# Nanobody replacements against a flavoprotein oxidoreductase

The target is a flavoprotein oxidoreductase from Alphaproteobacteria.

Target sequence: MPWISETANASPERPPGPSAGHGICEAEFKAAMRQVAYSVAVVTCHHDGARDGLAATSICPVSAHPPVLLVCVNGEASALPLILDGGAFAVNYLTEDQHPVARAFSSAETDSDTRFGEGAWAGLETGAPVLAGALASFDCRLENSITYGSHRLLFGRVVATTLLGDSGLLYRDRQFRRLAPAK

Starting nanobody, numbered sequentially like the target: QVQLVESGGGLVQAGDSLRVSCAGSGFTGRIRLMGWFRQAPGKEREFVASIDTDGIINYADSVRGRFTISRDNAESMMYLQMNSLKPEDTAVYYCAAFILLSRTAGVKTAYFYWGQGTQVTVSS

The predicted pose of the binder on its target:
Amino acid sequence: MPWISETANASPERPPGPSAGHGICEAEFKAAMRQVAYSVAVVTCHHDGARDGLAATSICPVSAHPPVLLVCVNGEASALPLILDGGAFAVNYLTEDQHPVARAFSSAETDSDTRFGEGAWAGLETGAPVLAGALASFDCRLENSITYGSHRLLFGRVVATTLLGDSGLLYRDRQFRRLAPAK
Amino acid sequence: QVQLVESGGGLVQAGDSLRVSCAGSGFTGRIRLMGWFRQAPGKEREFVASIDTDGIINYADSVRGRFTISRDNAESMMYLQMNSLKPEDTAVYYCAAFILLSRTAGVKTAYFYWGQGTQVTVSS
């Protein structure tokens, strides 16, 4: 399972010794994961007049019938309480040109209003902010969630979408990437 | 069919002001948001400003305090007043619209449309 680690911190449920005896260490895991390319999205939410979001790559389709997405979010992410309390989120897959949006939502030091200043946003069905001009967006009601260690797995029932299409933004080895032309 | 037509671009000197306009027509649904984007030569298109139907306005940091977006709801017109222009504001300015298409109860699809662009050139 891909690790969406823009967070360097593992859960502190048990003080770790050195990586001995329990598989590979964190550094080895991260080094290998950096070789994999991921589609870049921004997961956004809205609750009680507040907006927030995070850049994310750990997203996969669960099923088409019903239409459900899975998003893996660090438990310390500022957006997580808003998602849980509001019961909704949007997944906004980015185009190559939208890497400034990805960067804005990757910085823990940037406040919410400044992050949203990198794009035009509007709610569709749930009120979660949808990025105008995104590669594709999925407006989701939170259907279920599971806590696993330091992370929360969010299952979103898709209730609205956008239709645009373009070349998607990728992330590999700590850098934004683009798709090569099709052969 | 949806059409967005920009006008008001031109050549101005650094420090000058310019107002660009966007006229929209042919909408098949409700305008949820309108906005301005720009693309300088050799650069990626970037967000400039937006205004939505709730009256919420957002600006890119690079233009905040210098640019003002406004909308005439009755005419489907949107404007961008650009003050204190700098050479780095030189770009093609695109109008954009985010249109909600309401089909059946509970089903929403949104479409995003671009205009053709208007050139703004700021000489130093």

All structures here are computed, so every effect on binding is a prediction rather than a measurement.

## 1. L33K/G106Y

Leu33 in the binder's CDR1 rests against target Ala120 and Ala122, while Gly106 in CDR3 grazes target Val159. The pair is predicted to be very damaging, and the starting design remains the parent sequence. No reliable binding mode emerges. Burying lysine's charge against two alanines is a plausible cause, though the tyrosine may contribute.

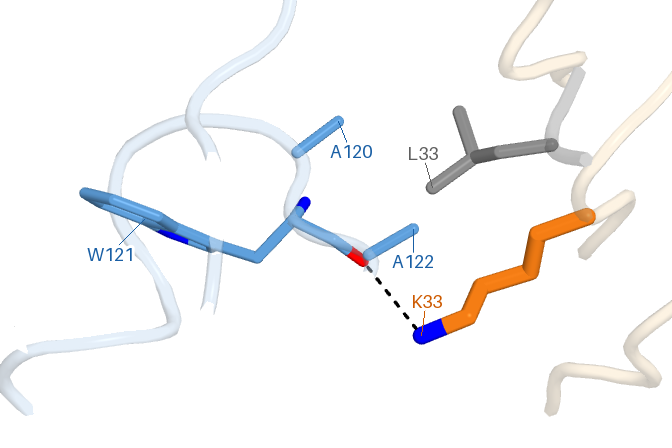
L33K beside target Ala120, Trp121 and Ala122, with the old side chain gray, the new one orange and target residues blue. In every panel, a dashed line is a polar contact in that particular model; a bond that most other predictions lack is treated as absent in the text.

## 2. F112M

Phe112 in CDR3 lies against target Ala132 and Gly133. The mutant is predicted to bind more tightly and becomes the parent sequence. Methionine keeps the Ala132 contact, and binder Asn58 gains a hydrogen bond to the backbone of target Gly119. A flexible nonpolar chain may fit this loop more easily than a rigid ring.

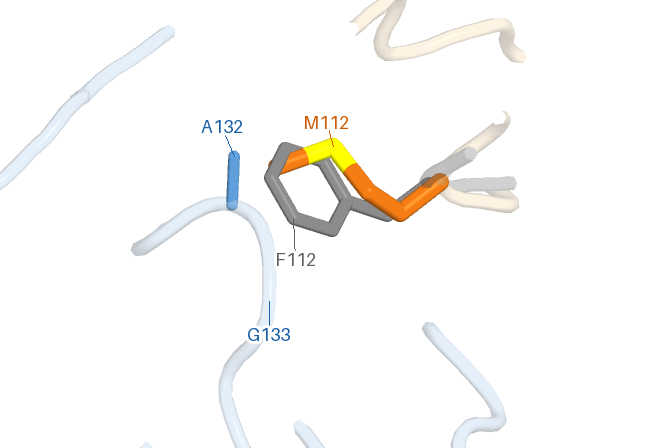
F112M with target Ala132 and Gly133.

## 3. T109I/Y111D

In CDR3, Thr109 hydrogen-bonds to target Thr161 and contacts Thr162, while Tyr111 brushes target Leu163. Together the replacements are predicted to be helpful, and both are kept.

Ile109 only skims target Thr161, as Asp111 does target Leu163 and Leu164. However, binder Val107 now settles against target Val158, Val159 and Ala160. The benefit may come from a repositioned loop, with neither replacement separately creditable.

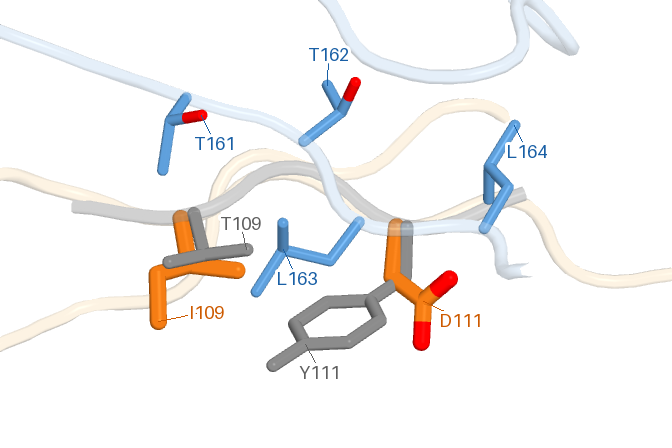
T109I/Y111D with target Thr161 through Leu164.

## 4. F98L

Phe98 in CDR3 sits among target Leu124, Val130, Ala132 and Thr162. Leucine is predicted to be tolerated without real gain, so the parent sequence keeps phenylalanine. The smaller side chain reaches this patch only lightly, while binder Leu100 picks up target Glu125. Staying nonpolar may be enough to keep the loss of the ring cheap.

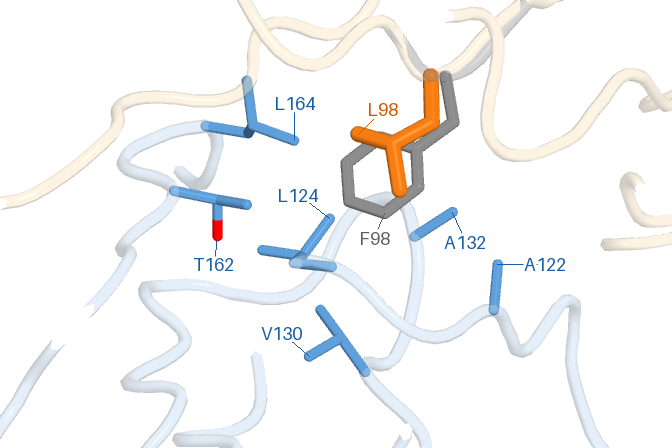
F98L with target Leu124, Val130, Ala132 and Thr162.

## 5. F98Y

Binder Phe98, on the same largely nonpolar patch, now receives a hydroxyl. This is predicted to destabilize the complex severely and is dropped. Tyrosine retains only target Ala132, and binder Val107 leaves target Val158 through Ala160. The hydroxyl probably finds neither room nor a polar partner, displacing the ring.

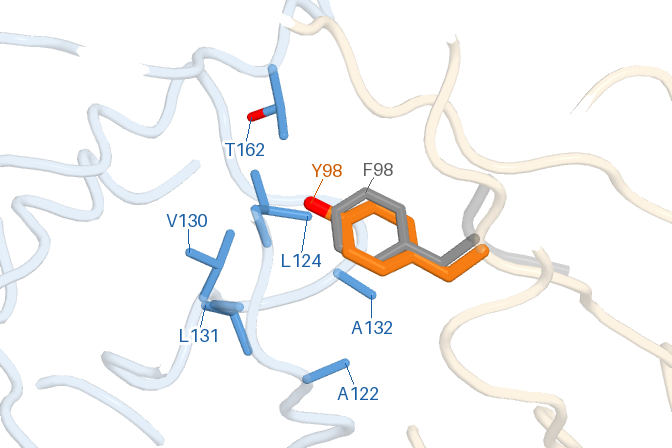
F98Y with target Leu124, Val130, Ala132 and Thr162.

## 6. I109A

Binder Ile109 makes only glancing contact with target Thr161. The alanine mutant underperforms in silico, so isoleucine stays. Ala109 lightly meets target Thr161 and Leu163, and binder Phe37 reaches target Ala120, but binder Val107 again loses its partners. The branched isoleucine may help shape CDR3, a role its direct contacts would not reveal.

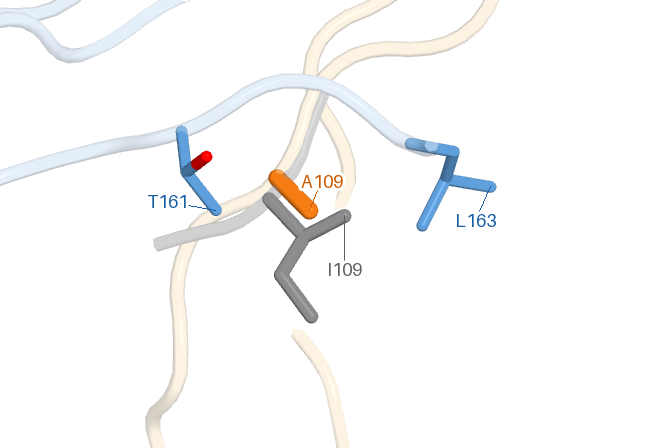
I109A with target Thr161 and Leu163.

## 7. R32L/A105S

Arg32 in CDR1 hydrogen-bonds to the backbone of target Gly123 and leans on Leu124. Ala105 in CDR3 has no persistent contact. The combination is predicted to be harmful and is discarded.

Leu32 meets target Ala122, while Ser105 stays unengaged. Among other shifts, binder Glu44 gains a hydrogen bond to target His99, but binder Arg30 loses its salt bridge to target Glu125. The lost polar links from CDR1 are the likelier cause, although the replacements are not separated.

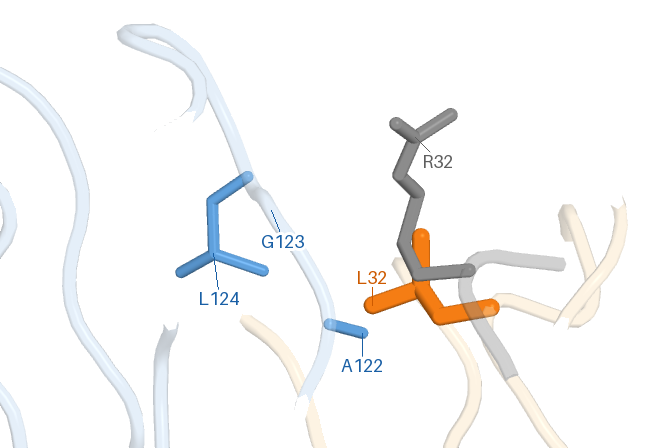
R32L with target Ala122, Gly123 and Leu124.

## 8. M112Y

Binder Met112 rests on target Ala132. With tyrosine, the nanobody is predicted to bind far more weakly, so methionine stays. Tyrosine also touches Ala132, and the contacts do not explain the drop. Since phenylalanine also trails methionine, this site may accommodate aromatic rings poorly.

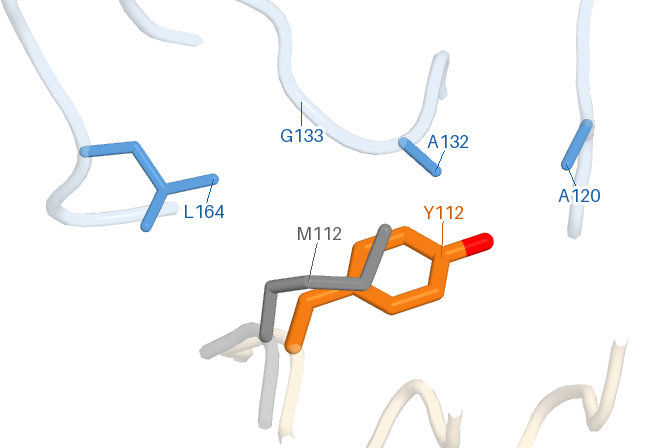
M112Y with target Ala120, Ala132, Gly133 and Leu164.

## 9. D52Y/N58Q

Both CDR2 residues make light contacts, Asp52 with target Trp121 and Ala122, and Asn58 with target Arg51, Phe116, Gly119 and Trp121. This mutant underperforms badly in silico and is not kept. It has no dependable modelled placement. Both side chains grow, so crowding is possible, but either could be responsible.

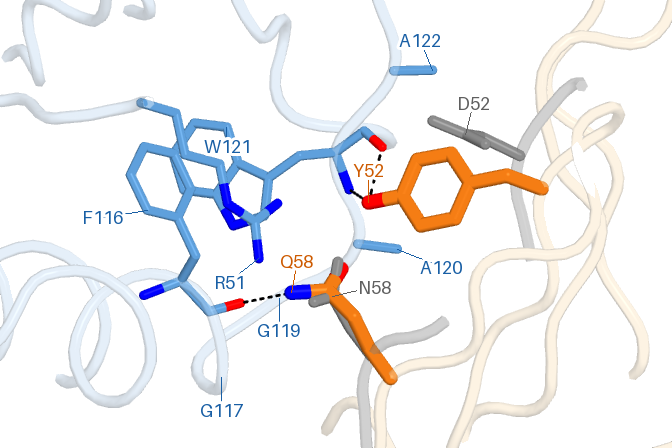
D52Y/N58Q with target Arg51, Phe116, Gly119, Trp121 and Ala122.

## 10. N58D/G106W

Binder Asn58 sits loosely beside target Arg51 and Phe116, and binder Gly106 just reaches target Val159. The replacements are predicted to be harmless but no improvement, leaving the parent sequence unchanged.

Asp58 forms a salt bridge with Arg51 and presses against Phe116, and binder Arg64 hydrogen-bonds to the backbone of target Asp113. Meanwhile, Trp106 finds no stable partner and binder Val107 loses its contacts. Gains around CDR2 may cancel losses in CDR3.

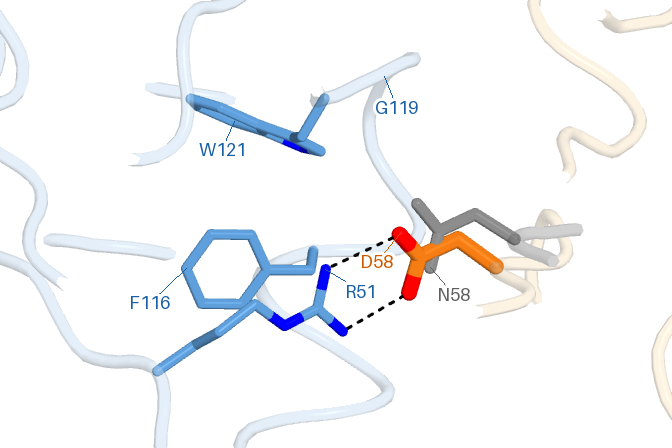
N58D with target Arg51, Phe116, Gly119 and Trp121.

## 11. R30P/N58T

Arg30 in CDR1 forms a salt bridge with target Glu125, while binder Asn58 skims the surface around target Arg51. The pair is predicted to destabilize the complex and is dropped. Pro30 makes no lasting contact, Thr58 remains loosely engaged, and binder Val107 disengages. The missing charge or proline's constrained backbone could be to blame, though threonine cannot be excluded.

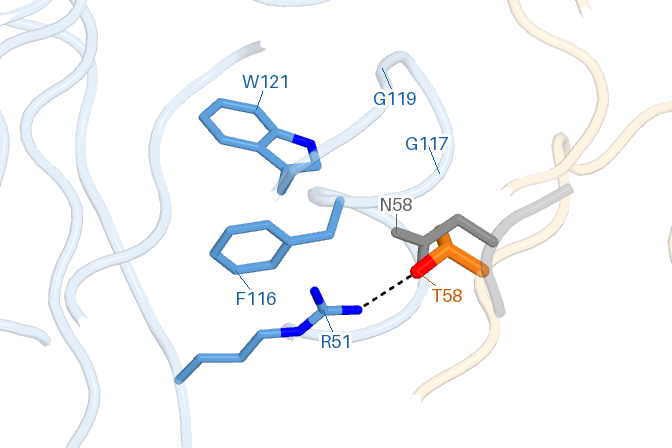
N58T with target Arg51, Phe116, Gly117, Gly119 and Trp121.

## 12. F98Y/M112V

Binder Phe98 and Met112 share target Ala132, with Phe98 also covering target Leu124, Val130 and Thr162. Changing both is predicted to be very harmful, and the parent sequence stands. No convincing complex forms in the model. F98Y alone already carries a large penalty, so valine evidently fails to rescue it, but its own effect is unknown.

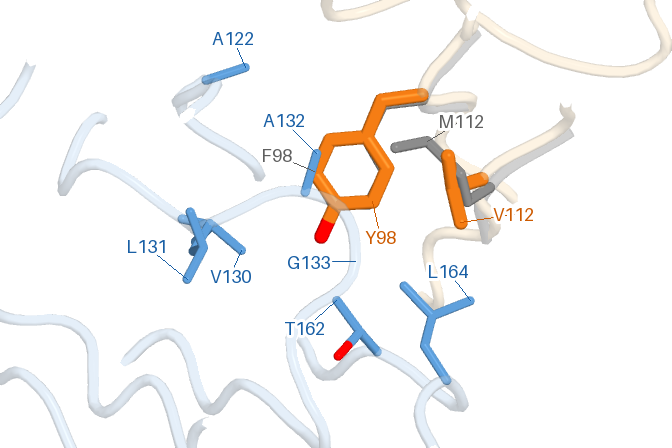
F98Y/M112V with target Val130, Ala132, Gly133 and Thr162.

## 13. F98I/K108W

Binder Phe98 occupies its nonpolar patch, while Lys108 in CDR3 forms a salt bridge with target Glu125 and backbone hydrogen bonds with target Val159 and Thr161. The mutant is predicted to bind much more weakly and is discarded. Its position on the target is uncertain. Isoleucine's branching near the backbone or tryptophan's bulk could each disturb CDR3.

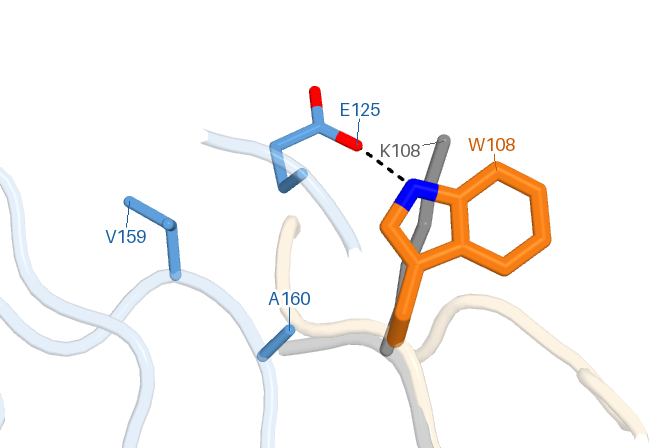
K108W with target Glu125, Val159 and Ala160.

## 14. K108Y

Binder Lys108, paired with target Glu125 and the backbone of target Val159 and Thr161, now changes alone. Tyrosine is predicted to stabilize the complex and enters the parent sequence.

Tyr108 lies across target Leu124, Ala160 and Thr162 and hydrogen-bonds to Glu125, while its backbone now pairs with target Thr161 and Leu163. Broader nonpolar contact and the shifted pairing plausibly outweigh the salt bridges lost from binder Lys108 and Arg30.

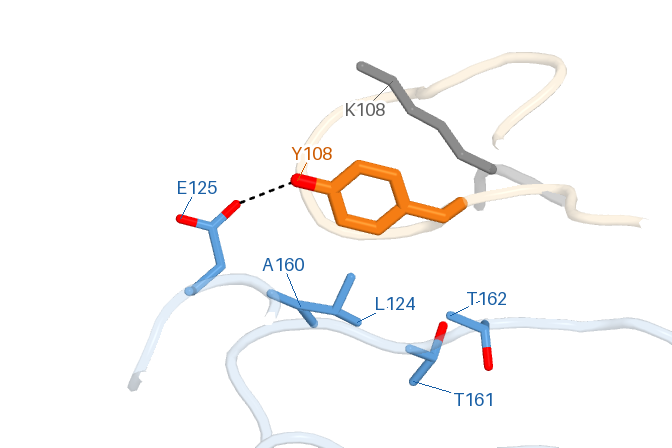
K108Y, with the old binder overlaid on the new pose, beside target Leu124, Glu125 and Ala160 through Thr162.

## 15. I56D/V107G

Ile56 in CDR2 has no consistent target contact, and Val107 in CDR3 now rests on target Leu163. The combination is predicted to be advantageous and is kept. Asp56 remains unengaged, Gly107 grazes target Thr161, and binder Tyr108 loses its hydrogen bond to target Glu125. These contacts do not explain the gain. Glycine might ease backbone pairing nearby, but neither replacement is tested alone.

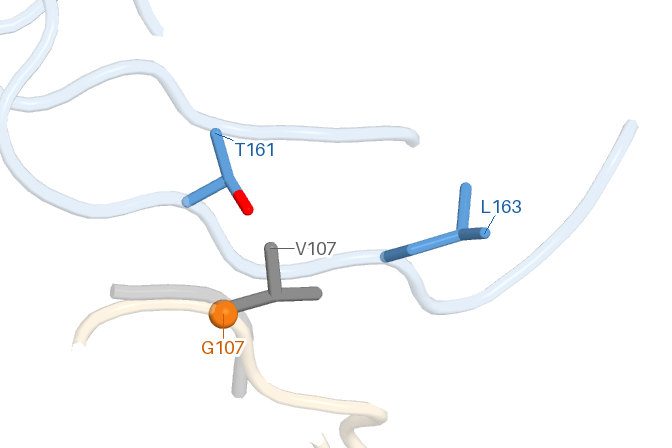
V107G with target Thr161 and Leu163.

## What the target wants

The best design is mutant 15, carrying I56D/V107G/K108Y/T109I/Y111D/F112M. It far outperforms the starting nanobody in silico, with a confidently modelled interface.

Final sequence: QVQLVESGGGLVQAGDSLRVSCAGSGFTGRIRLMGWFRQAPGKEREFVASIDTDGDINYADSVRGRFTISRDNAESMMYLQMNSLKPEDTAVYYCAAFILLSRTAGGYIADMYWGQGTQVTVSS

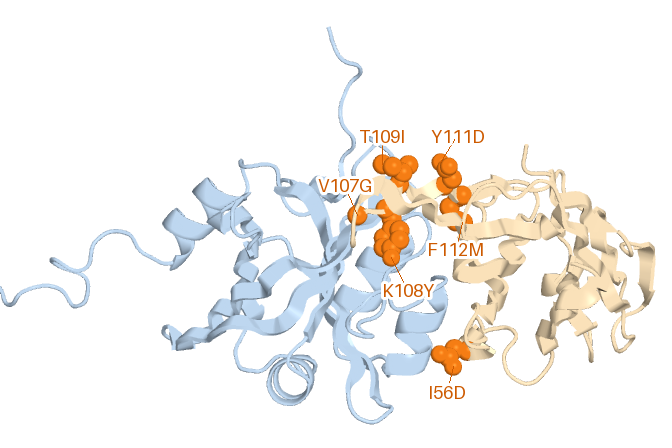
The final complex, with the target pale blue, the binder pale orange and side chains that differ from the start as orange spheres.

The predictions favor a CDR3 that pairs with the target's strand, joining the backbones of binder Gly106, Tyr108 and Ala110 to target Thr161 and Leu163. Along this stretch, they prefer tyrosine to lysine at 108 and isoleucine to alanine at 109. Around target Ala132 they favor nonpolar binder side chains: phenylalanine or leucine at 98 and flexible methionine at 112.

The target segment from Phe116 to Gly123 carries much of the remaining interface. Binder Leu33 and Phe47 cover it with nonpolar side chains, while Arg32 and Asn58 hydrogen-bond to its backbone. Binder Asn58 also bonds to target Arg51, and framework Glu44 to target His99.

The predictions argue most clearly against tyrosine at binder positions 98 and 112. With less certainty, because the replacements come in pairs, they also disfavor lysine at 33, larger residues at 52 and 58, F98I with K108W, and removing Arg30 or Arg32.